# Nanobody substitutions against a Pseudomonas Ig-like domain-containing protein

The target was an Ig-like domain-containing protein from Pseudomonas, possibly a single domain of it.

Target sequence: MMKIRAMAYVLFALTLPMLCTPVQAATWQICRMQLRILDVLKQPYPQLQARIEKVSPASPTVECPEEGTTMTFTPETPDYQSTLPRRQWPRKGQSAQVNYRYLDGVCKGDGNSYACRIKHYPLGGQ

The site was a loop rich in proline and glutamate, together with the neighboring strands. The binder was a 124-residue nanobody.

Starting sequence: QVQLVESGGGSVQAGGSLRLSCAASGSTSDIRYMAWFRQAPGKGREGVAVISKSTYEADAVKGRFTISQDNAKNTLYLQMNSLKPEDTAMYYCAAKVRTGGYTKYFSPSSYDYWGQGTQVTVSS

Backbone model:
């Protein structure tokens, strides 16, 4: 019967376009920061202490550390895959650029899920 | 604690210029950031430019608008050049006095004090 075929065709057409929604991958949120190195802390493990002199957010929605504040961090290689070797660390009084980045996601522990933020501190060459 | 009063809005032909001012009074030494936002009819409030020790202009106005301030007069400025009809909006001055260690510079929710707004109308 022609009406039954038309109804089936309409239902099929409605399900195809409405079910094809893109899944948005999480993306790194980036703040380009100009720092002044204040000290190299050794305890409990080596870290740089720096004053944040300039912050350039990469997008309007990114959450960046505030200019004029002090931060501590372990500097990483530009690809943020490993800690920067100690001989390559900037020294007290030097300027450095960090391409601070974070990714919000879900972490798991002890059978539970919870919101978490992964942070990286790669030194930039610029 | 902080009061903000905008001025300098008005009507201008496309290609023209305007300079907005925002006078800050009260506990102005507590201000960490100041910004200009705008809101066109039927649109959300959007960030235009932000100033602290550095300046940041939104991509839509970069090269045309310049944010600046006169600390001695507690006055924030927005120099608007090469105005376009799409720049037509109510312009708001905003100030952030709190520090939470992190901020979204172009988010209205990051700012604690707001002015009443000044209208800018750009005709074709």
């Amino acid at each position: 019967m022609m009406k039954i075929r038309a109804m089936a065709y309409v239902l099929f057409a409605l399900t195809l376009p409405m079910l094809c929604t893109p899944v948005q991958a999480a993306t790194w949120q980036i703040c380009r920061m100009q720092l002044r190195i204040l000290d190299v802390l050794k305890q409990p493990y080596p870290q740089l202490q720096a004053r944040i002199e300039k912050v350039s957010p990469a997008s309007p929605t990114v959450e960046c550390p505030e200019e004029g504040t002090t931060m501590t961090f372990t500097p990483e290689t530009p690809d943020y895959q490993s800690t920067l070797p100690r001989r390559q660390w900037p020294r007290k009084g030097q300027s450095a650029q960090v391409n601070y980045r974070y990714l919000d996601g879900v972490c798991k522990g002890d059978g539970n899920s919870y919101a978490c933020r992964i942070k990286h501190y790669p030194l930039g060459g610029q | 604690q902080v009061q903000l009063v905008e001025s300098g809005g008005g009507s201008v032909q496309a290609g023209g210029s305007l300079r907005l001012s925002c006078a800050a009074s009260g506990s102005t030494s507590d201000i960490r950031y100041m910004a200009w936002f705008r809101q066109a009819p039927g649109k959300g409030r959007e960030g235009v430019a932000v100033i602290s020790k550095s300046t940041y202009e939104a991509d839509a106005v970069k090269g045309r608008f310049t944010i600046s301030q006169d600390n001695a007069k507690n006055t924030l400025y927005l120099q608007m050049n090469s105005l376009k009809p799409e720049d037509t909006a109510m312009y708001y001055c905003a100030a952030k006095v709190r520090t939470g260690g992190y901020t979204k510079y172009f988010s209205p929710s990051s700012y604690d004090y707001w002015g009443q707004g000044t209208q800018v109308t750009v005709s074709s």

Numbering ran sequentially along each chain, with no antibody scheme applied. All structures and outcomes were computational predictions, and none was measured at the bench. Each mutant was built from and compared with the parent, meaning the best design up to that point.

## F106I

Binder F106, in CDR3, rested against target P60. Checked in silico, F106I looked like a downgrade, and the starting design remained the parent. The mutant could not be placed reliably on the target. Isoleucine is also hydrophobic, so the loss may have reflected shape, since a branched chain lacks a flat face to lay against proline.

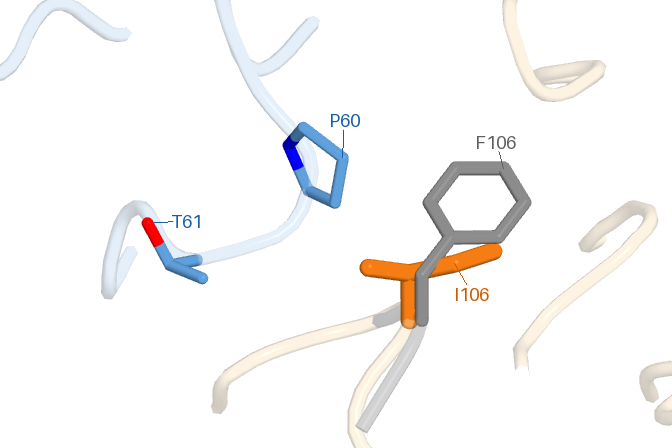
F106I near target P60 and T61, with the old side chain gray, the new one orange and target residues blue. Only one of the repeated predictions is pictured each time, with dashes for its possible hydrogen bonds; the description keeps to bonds found in a majority of the models.

## S54A

Binder S54, in CDR2, hydrogen-bonded to target E67. The computed binding call for S54A was a loss, so serine stayed. No dependable complex emerged. Removing the hydroxyl probably deprived the target carboxylate of a useful donor.

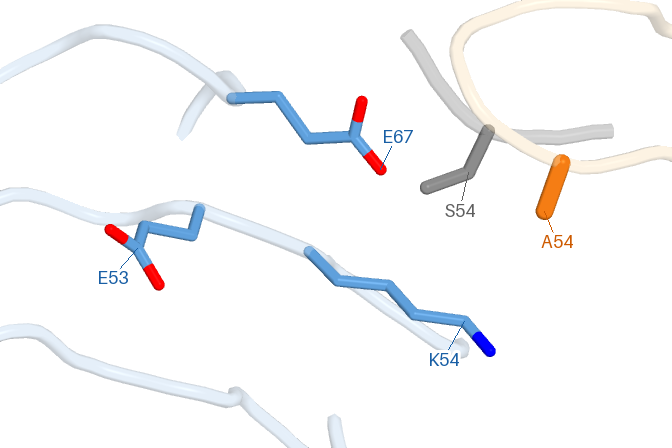
S54A beside target E53, K54 and E67.

## G101I

Binder G101, in CDR3, shared a main-chain hydrogen bond with target E66. The G101I mutant was predicted to bind more weakly than the parent and was dropped. Its placement was uncertain. A bulky, β-branched residue may have crowded the loop or disfavored a backbone shape that glycine allowed.

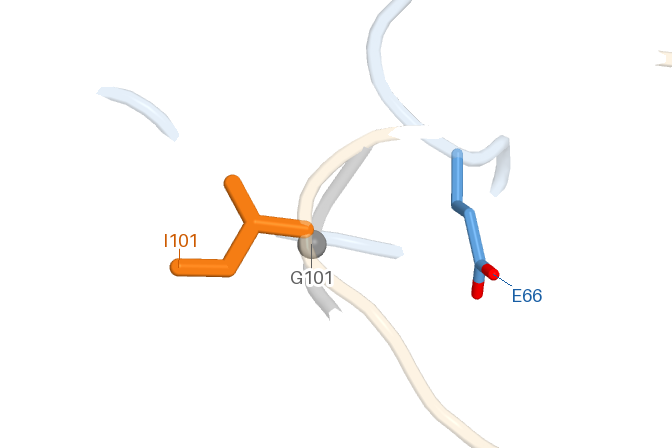
G101I next to target E66.

## K53H

Binder K53, in CDR2, reached target E67 through a hydrogen bond from its backbone. In silico, K53H looked like a large upgrade, and it became the parent.

H53 lay against target K54 and hydrogen-bonded to E67 and the V55 backbone. The nanobody also shifted. Binder Y56 traded its bond to the target V55 backbone for one to the P57 backbone and gained packing against S59 and P60, while binder Y33 and S52 lost their bonds to target E67. A compact, mostly neutral ring likely suited this spot because it could bond to the glutamate without bringing another positive charge near target K54.

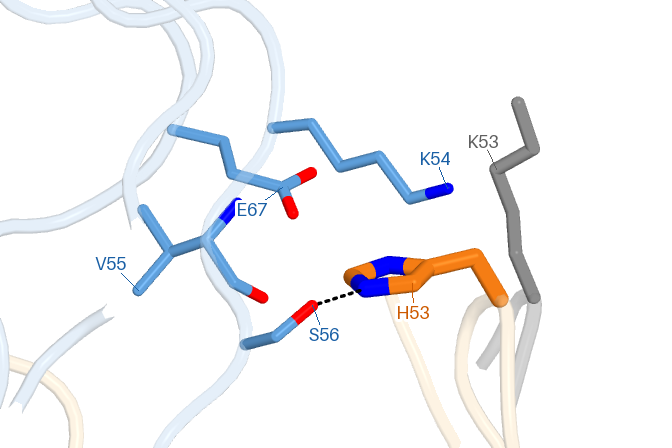
K53H, with the old binder laid onto the new pose, near target K54, V55, S56 and E67.

## Y102Q+F106Y

In CDR3, binder Y102 covered target E63, C64 and P65, while F106 now met target P60 through both packing and a main-chain hydrogen bond. The predicted call for Y102Q+F106Y was a large loss, and neither substitution was kept. No trustworthy pose was obtained. Either the missing ring at 102 or the added hydroxyl at 106 could have been responsible.

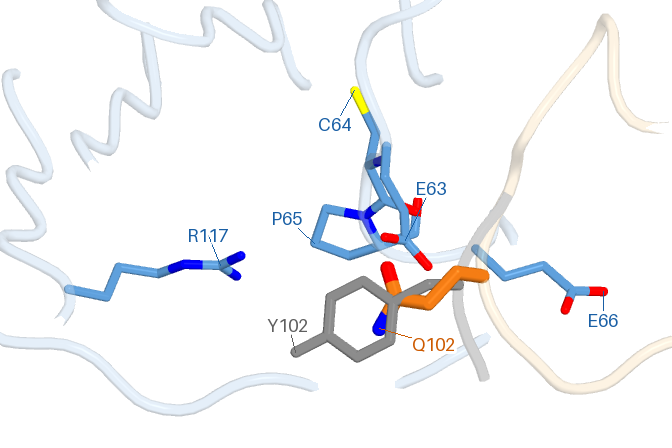
Y102Q near target E63 through E66 and R117.

## T99N+Y102F

Binder T99, in CDR3, only grazed target E66, and binder Y102 lay over target E63, C64 and P65. The double mutant was modelled as neither stronger nor weaker, so the parent stood.

N99 packed against target E66 and bonded to the E67 backbone, and the binder G101 backbone gained a bond to E66. F102 retained target E63 and P65 but lost C64. The tyrosine hydroxyl seemed dispensable, although a gain at one position could have hidden a loss at the other.

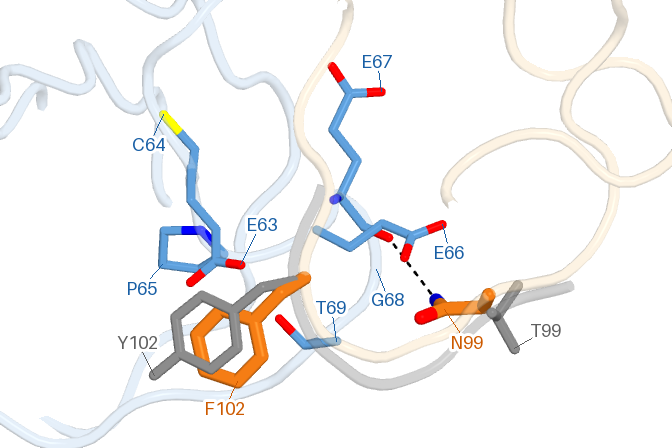
T99N and Y102F along target E63 through T69.

## Y102E+F106V

These substitutions replaced the binder rings at 102, over target E63 through P65, and at 106, against target P60. In silico, the pair looked like a severe downgrade and was discarded. The prediction did not settle on a binding mode. A carboxylate near target E63 and E66 may have been repelled, and valine may have covered P60 poorly, but the effects could not be separated.

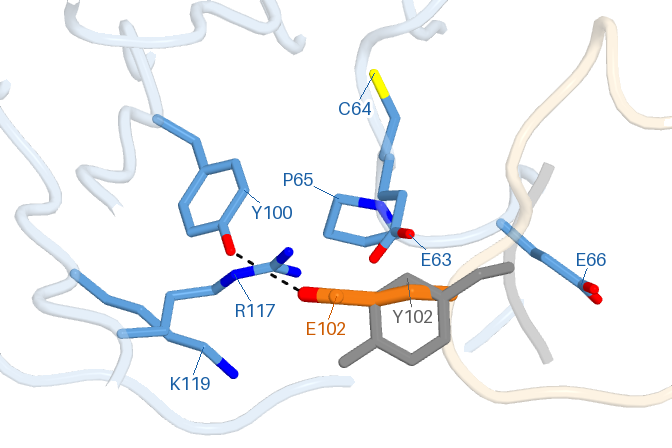
Y102E near target E63 through E66, Y100, R117 and K119.

## S52H+Y102W

Binder S52, in CDR2, had no consistent target contact, while binder Y102 still sat on target E63, C64 and P65. The computed call for S52H+Y102W was a gain, and both substitutions joined K53H in the parent.

W102 kept the old contacts and extended to target strand residues Y100, Y102 and R117. H52 only brushed target E67. Binder H53 gained packing against E67 and lost its bond to the target V55 backbone. The broader indole surface was a plausible source of the gain, though neither substitution was tested alone.

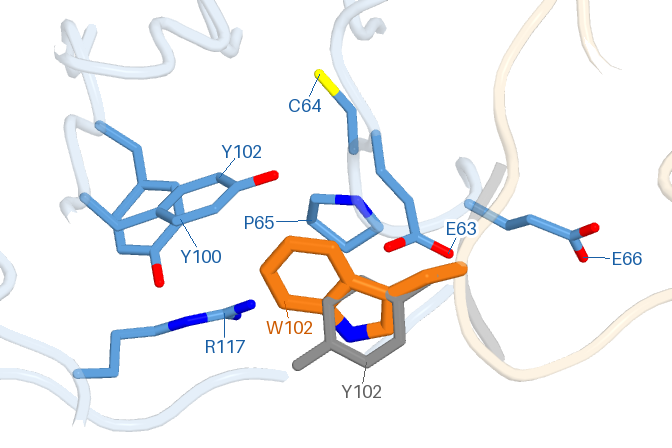
Y102W among target E63 through E66, Y100, Y102 and R117.

## K104R

Binder K104, in CDR3, lay along target T61 and E63. The K104R mutant was predicted to bind about as well as the parent and was not adopted. Arginine preserved that packing and added a salt bridge to target E63. The cost of stripping water from the charges may have offset their attraction.

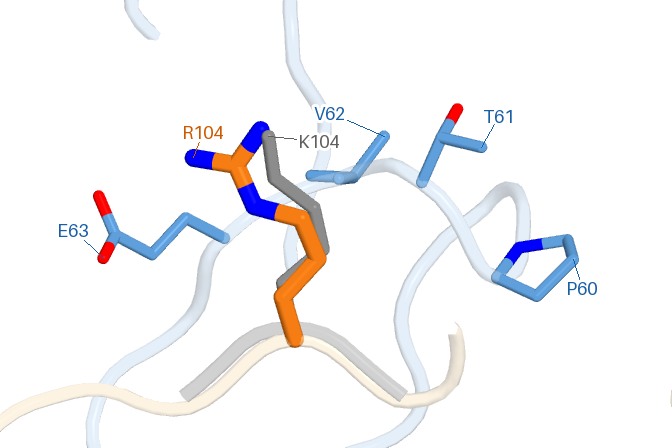
K104R beside target P60 through E63.

## H53K

Binder H53 touched target K54 and E67 and hydrogen-bonded to the latter. Checked in silico, the return to lysine looked like a major downgrade, so histidine stayed. The mutant had no reliable pose. This agreed with the earlier comparison at this position, again suggesting that a polar ring fitted beside target K54 better than a flexible cation.

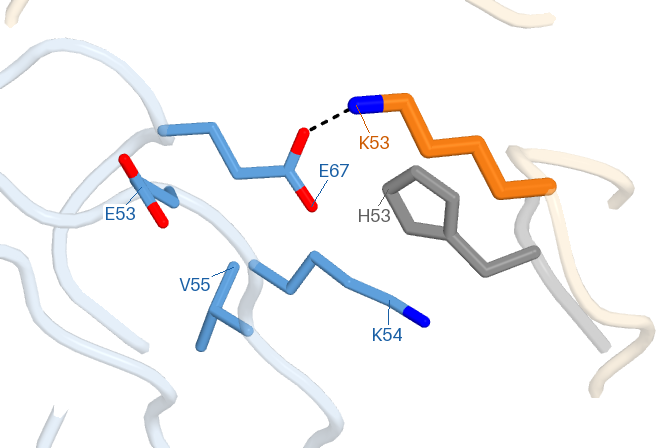
H53K near target E53, K54, V55 and E67.

## G100N

Binder G100, in CDR3, hydrogen-bonded to target E66 through its backbone. The predicted call for G100N was no change, and glycine was retained.

N100 made the same bond, which needed no particular side chain. Target E66 gained packing from binder T99 and backbone bonds from G101 and W102, but lost a salt bridge with binder K96. W102 also lost contact with target C64 and P65. These exchanges apparently balanced out.

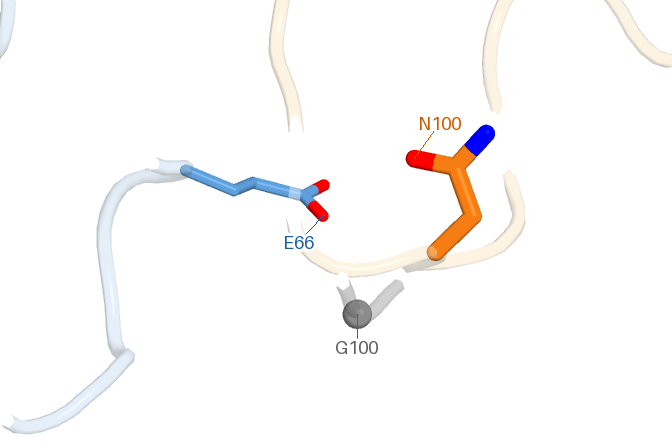
G100N next to target E66.

## F106K

Binder F106 held target P60 by packing and a main-chain hydrogen bond. The F106K mutant was predicted to be a far weaker binder than the parent and was set aside. It could not be positioned with confidence. A charged, flexible chain was presumably a poor replacement for a nonpolar ring against proline.

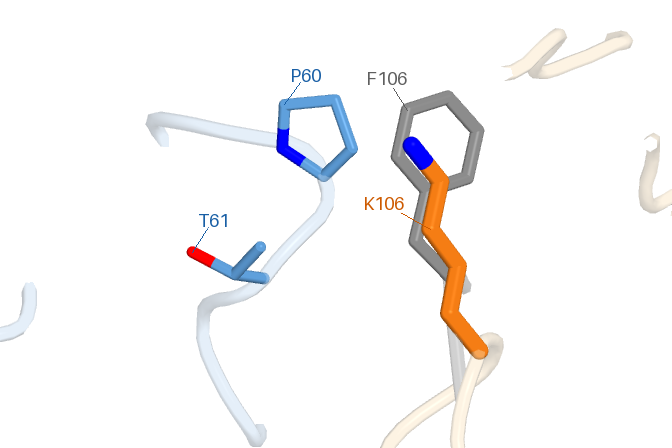
F106K near target P60 and T61.

## R98K

Binder R98, in CDR3, made only marginal contact with target E66. In silico, R98K looked like a wash, leaving the parent unchanged. Lysine was just as peripheral, so exchanging one cation for another probably altered little.

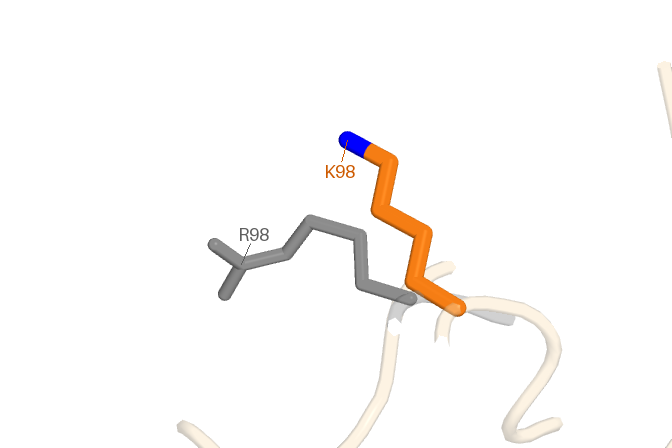
R98K, with no target residue close enough to be drawn.

## F106Y

This substitution, now made alone, added a hydroxyl to the binder ring that lay against target P60. The computed call for F106Y was a large loss, and phenylalanine stayed.

Y106 still touched P60, but both it and binder Y105 lost their main-chain bonds to that residue. Binder T103 lost its packing against target E66, as did K104 against T61. Accommodating the hydroxyl may have displaced this stretch of CDR3. F106Y might therefore have been enough to explain the earlier Y102Q+F106Y result.

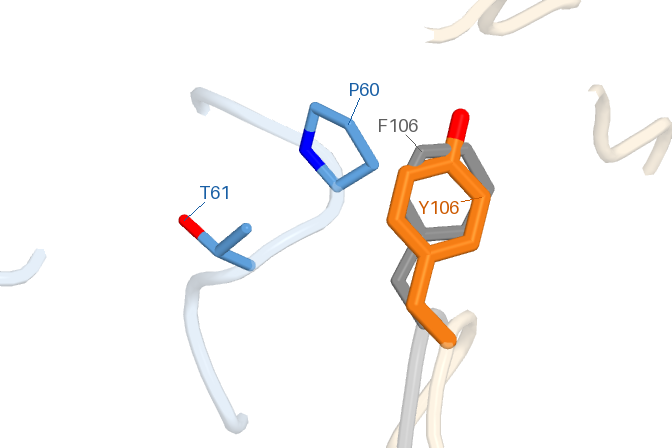
F106Y near target P60 and T61.

## T103S

Binder T103, in CDR3, paired its backbone with that of target C64 and leaned on E66. The T103S mutant was predicted to be the stronger binder and became the parent.

S103 kept these contacts. Binder T99 gained a hydrogen bond to the target E67 backbone, and the G101 backbone gained one to E66. Removing the methyl group may have let the loop settle more closely against the target.

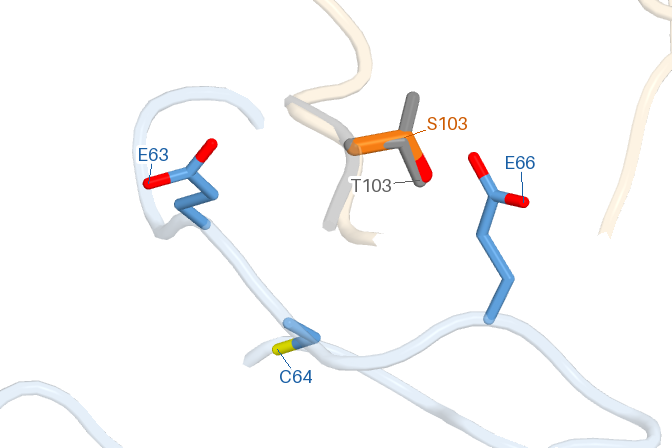
T103S beside target E63, C64 and E66.

## Final design: S52H+K53H+Y102W+T103S

The best design carried these four substitutions. It was predicted to bind far better than the starting nanobody, and its interface was modelled with confidence.

Final sequence: QVQLVESGGGSVQAGGSLRLSCAASGSTSDIRYMAWFRQAPGKGREGVAVIHHSTYEADAVKGRFTISQDNAKNTLYLQMNSLKPEDTAMYYCAAKVRTGGWSKYFSPSSYDYWGQGTQVTVSS

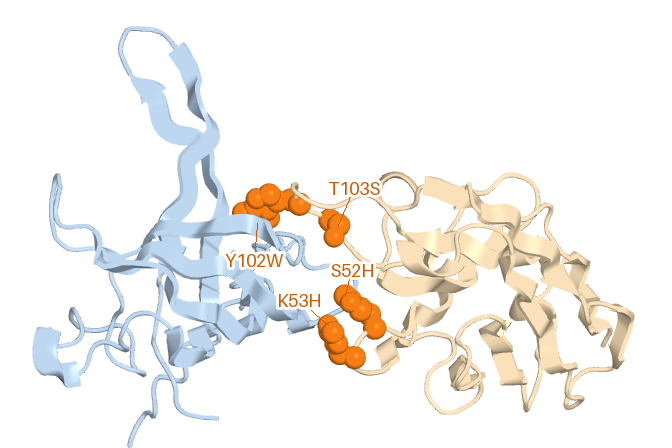
The whole final complex, with the target pale blue, the binder pale orange and side chains that differ from the start shown as orange spheres.

## What the predictions favored

The modelled interface rested on CDR3 following the target loop from P60 to E67, largely through backbone hydrogen bonds. Small residues suited this stretch: the predictions favored glycine over isoleucine at binder 101 and serine over threonine at 103. Tryptophan at binder 102 spanned the loop and nearby strands, though its gain came together with S52H. Binder Y105 and F106 covered target P60, and phenylalanine was preferred at 106 over every replacement tried.

In CDR2, the predictions strongly favored histidine at binder 53, against target K54 and E67, while Y56 covered target P57, S59 and P60. Serine was preferred to alanine at binder 54, at least in the starting pose.

Binder positions 98, 100 and 104 tolerated the substitutions tried without predicted benefit, even when a salt bridge was added. The predictions argued against lysine at 53, bulk at 101, and aliphatic, charged or hydroxyl-bearing side chains at 106.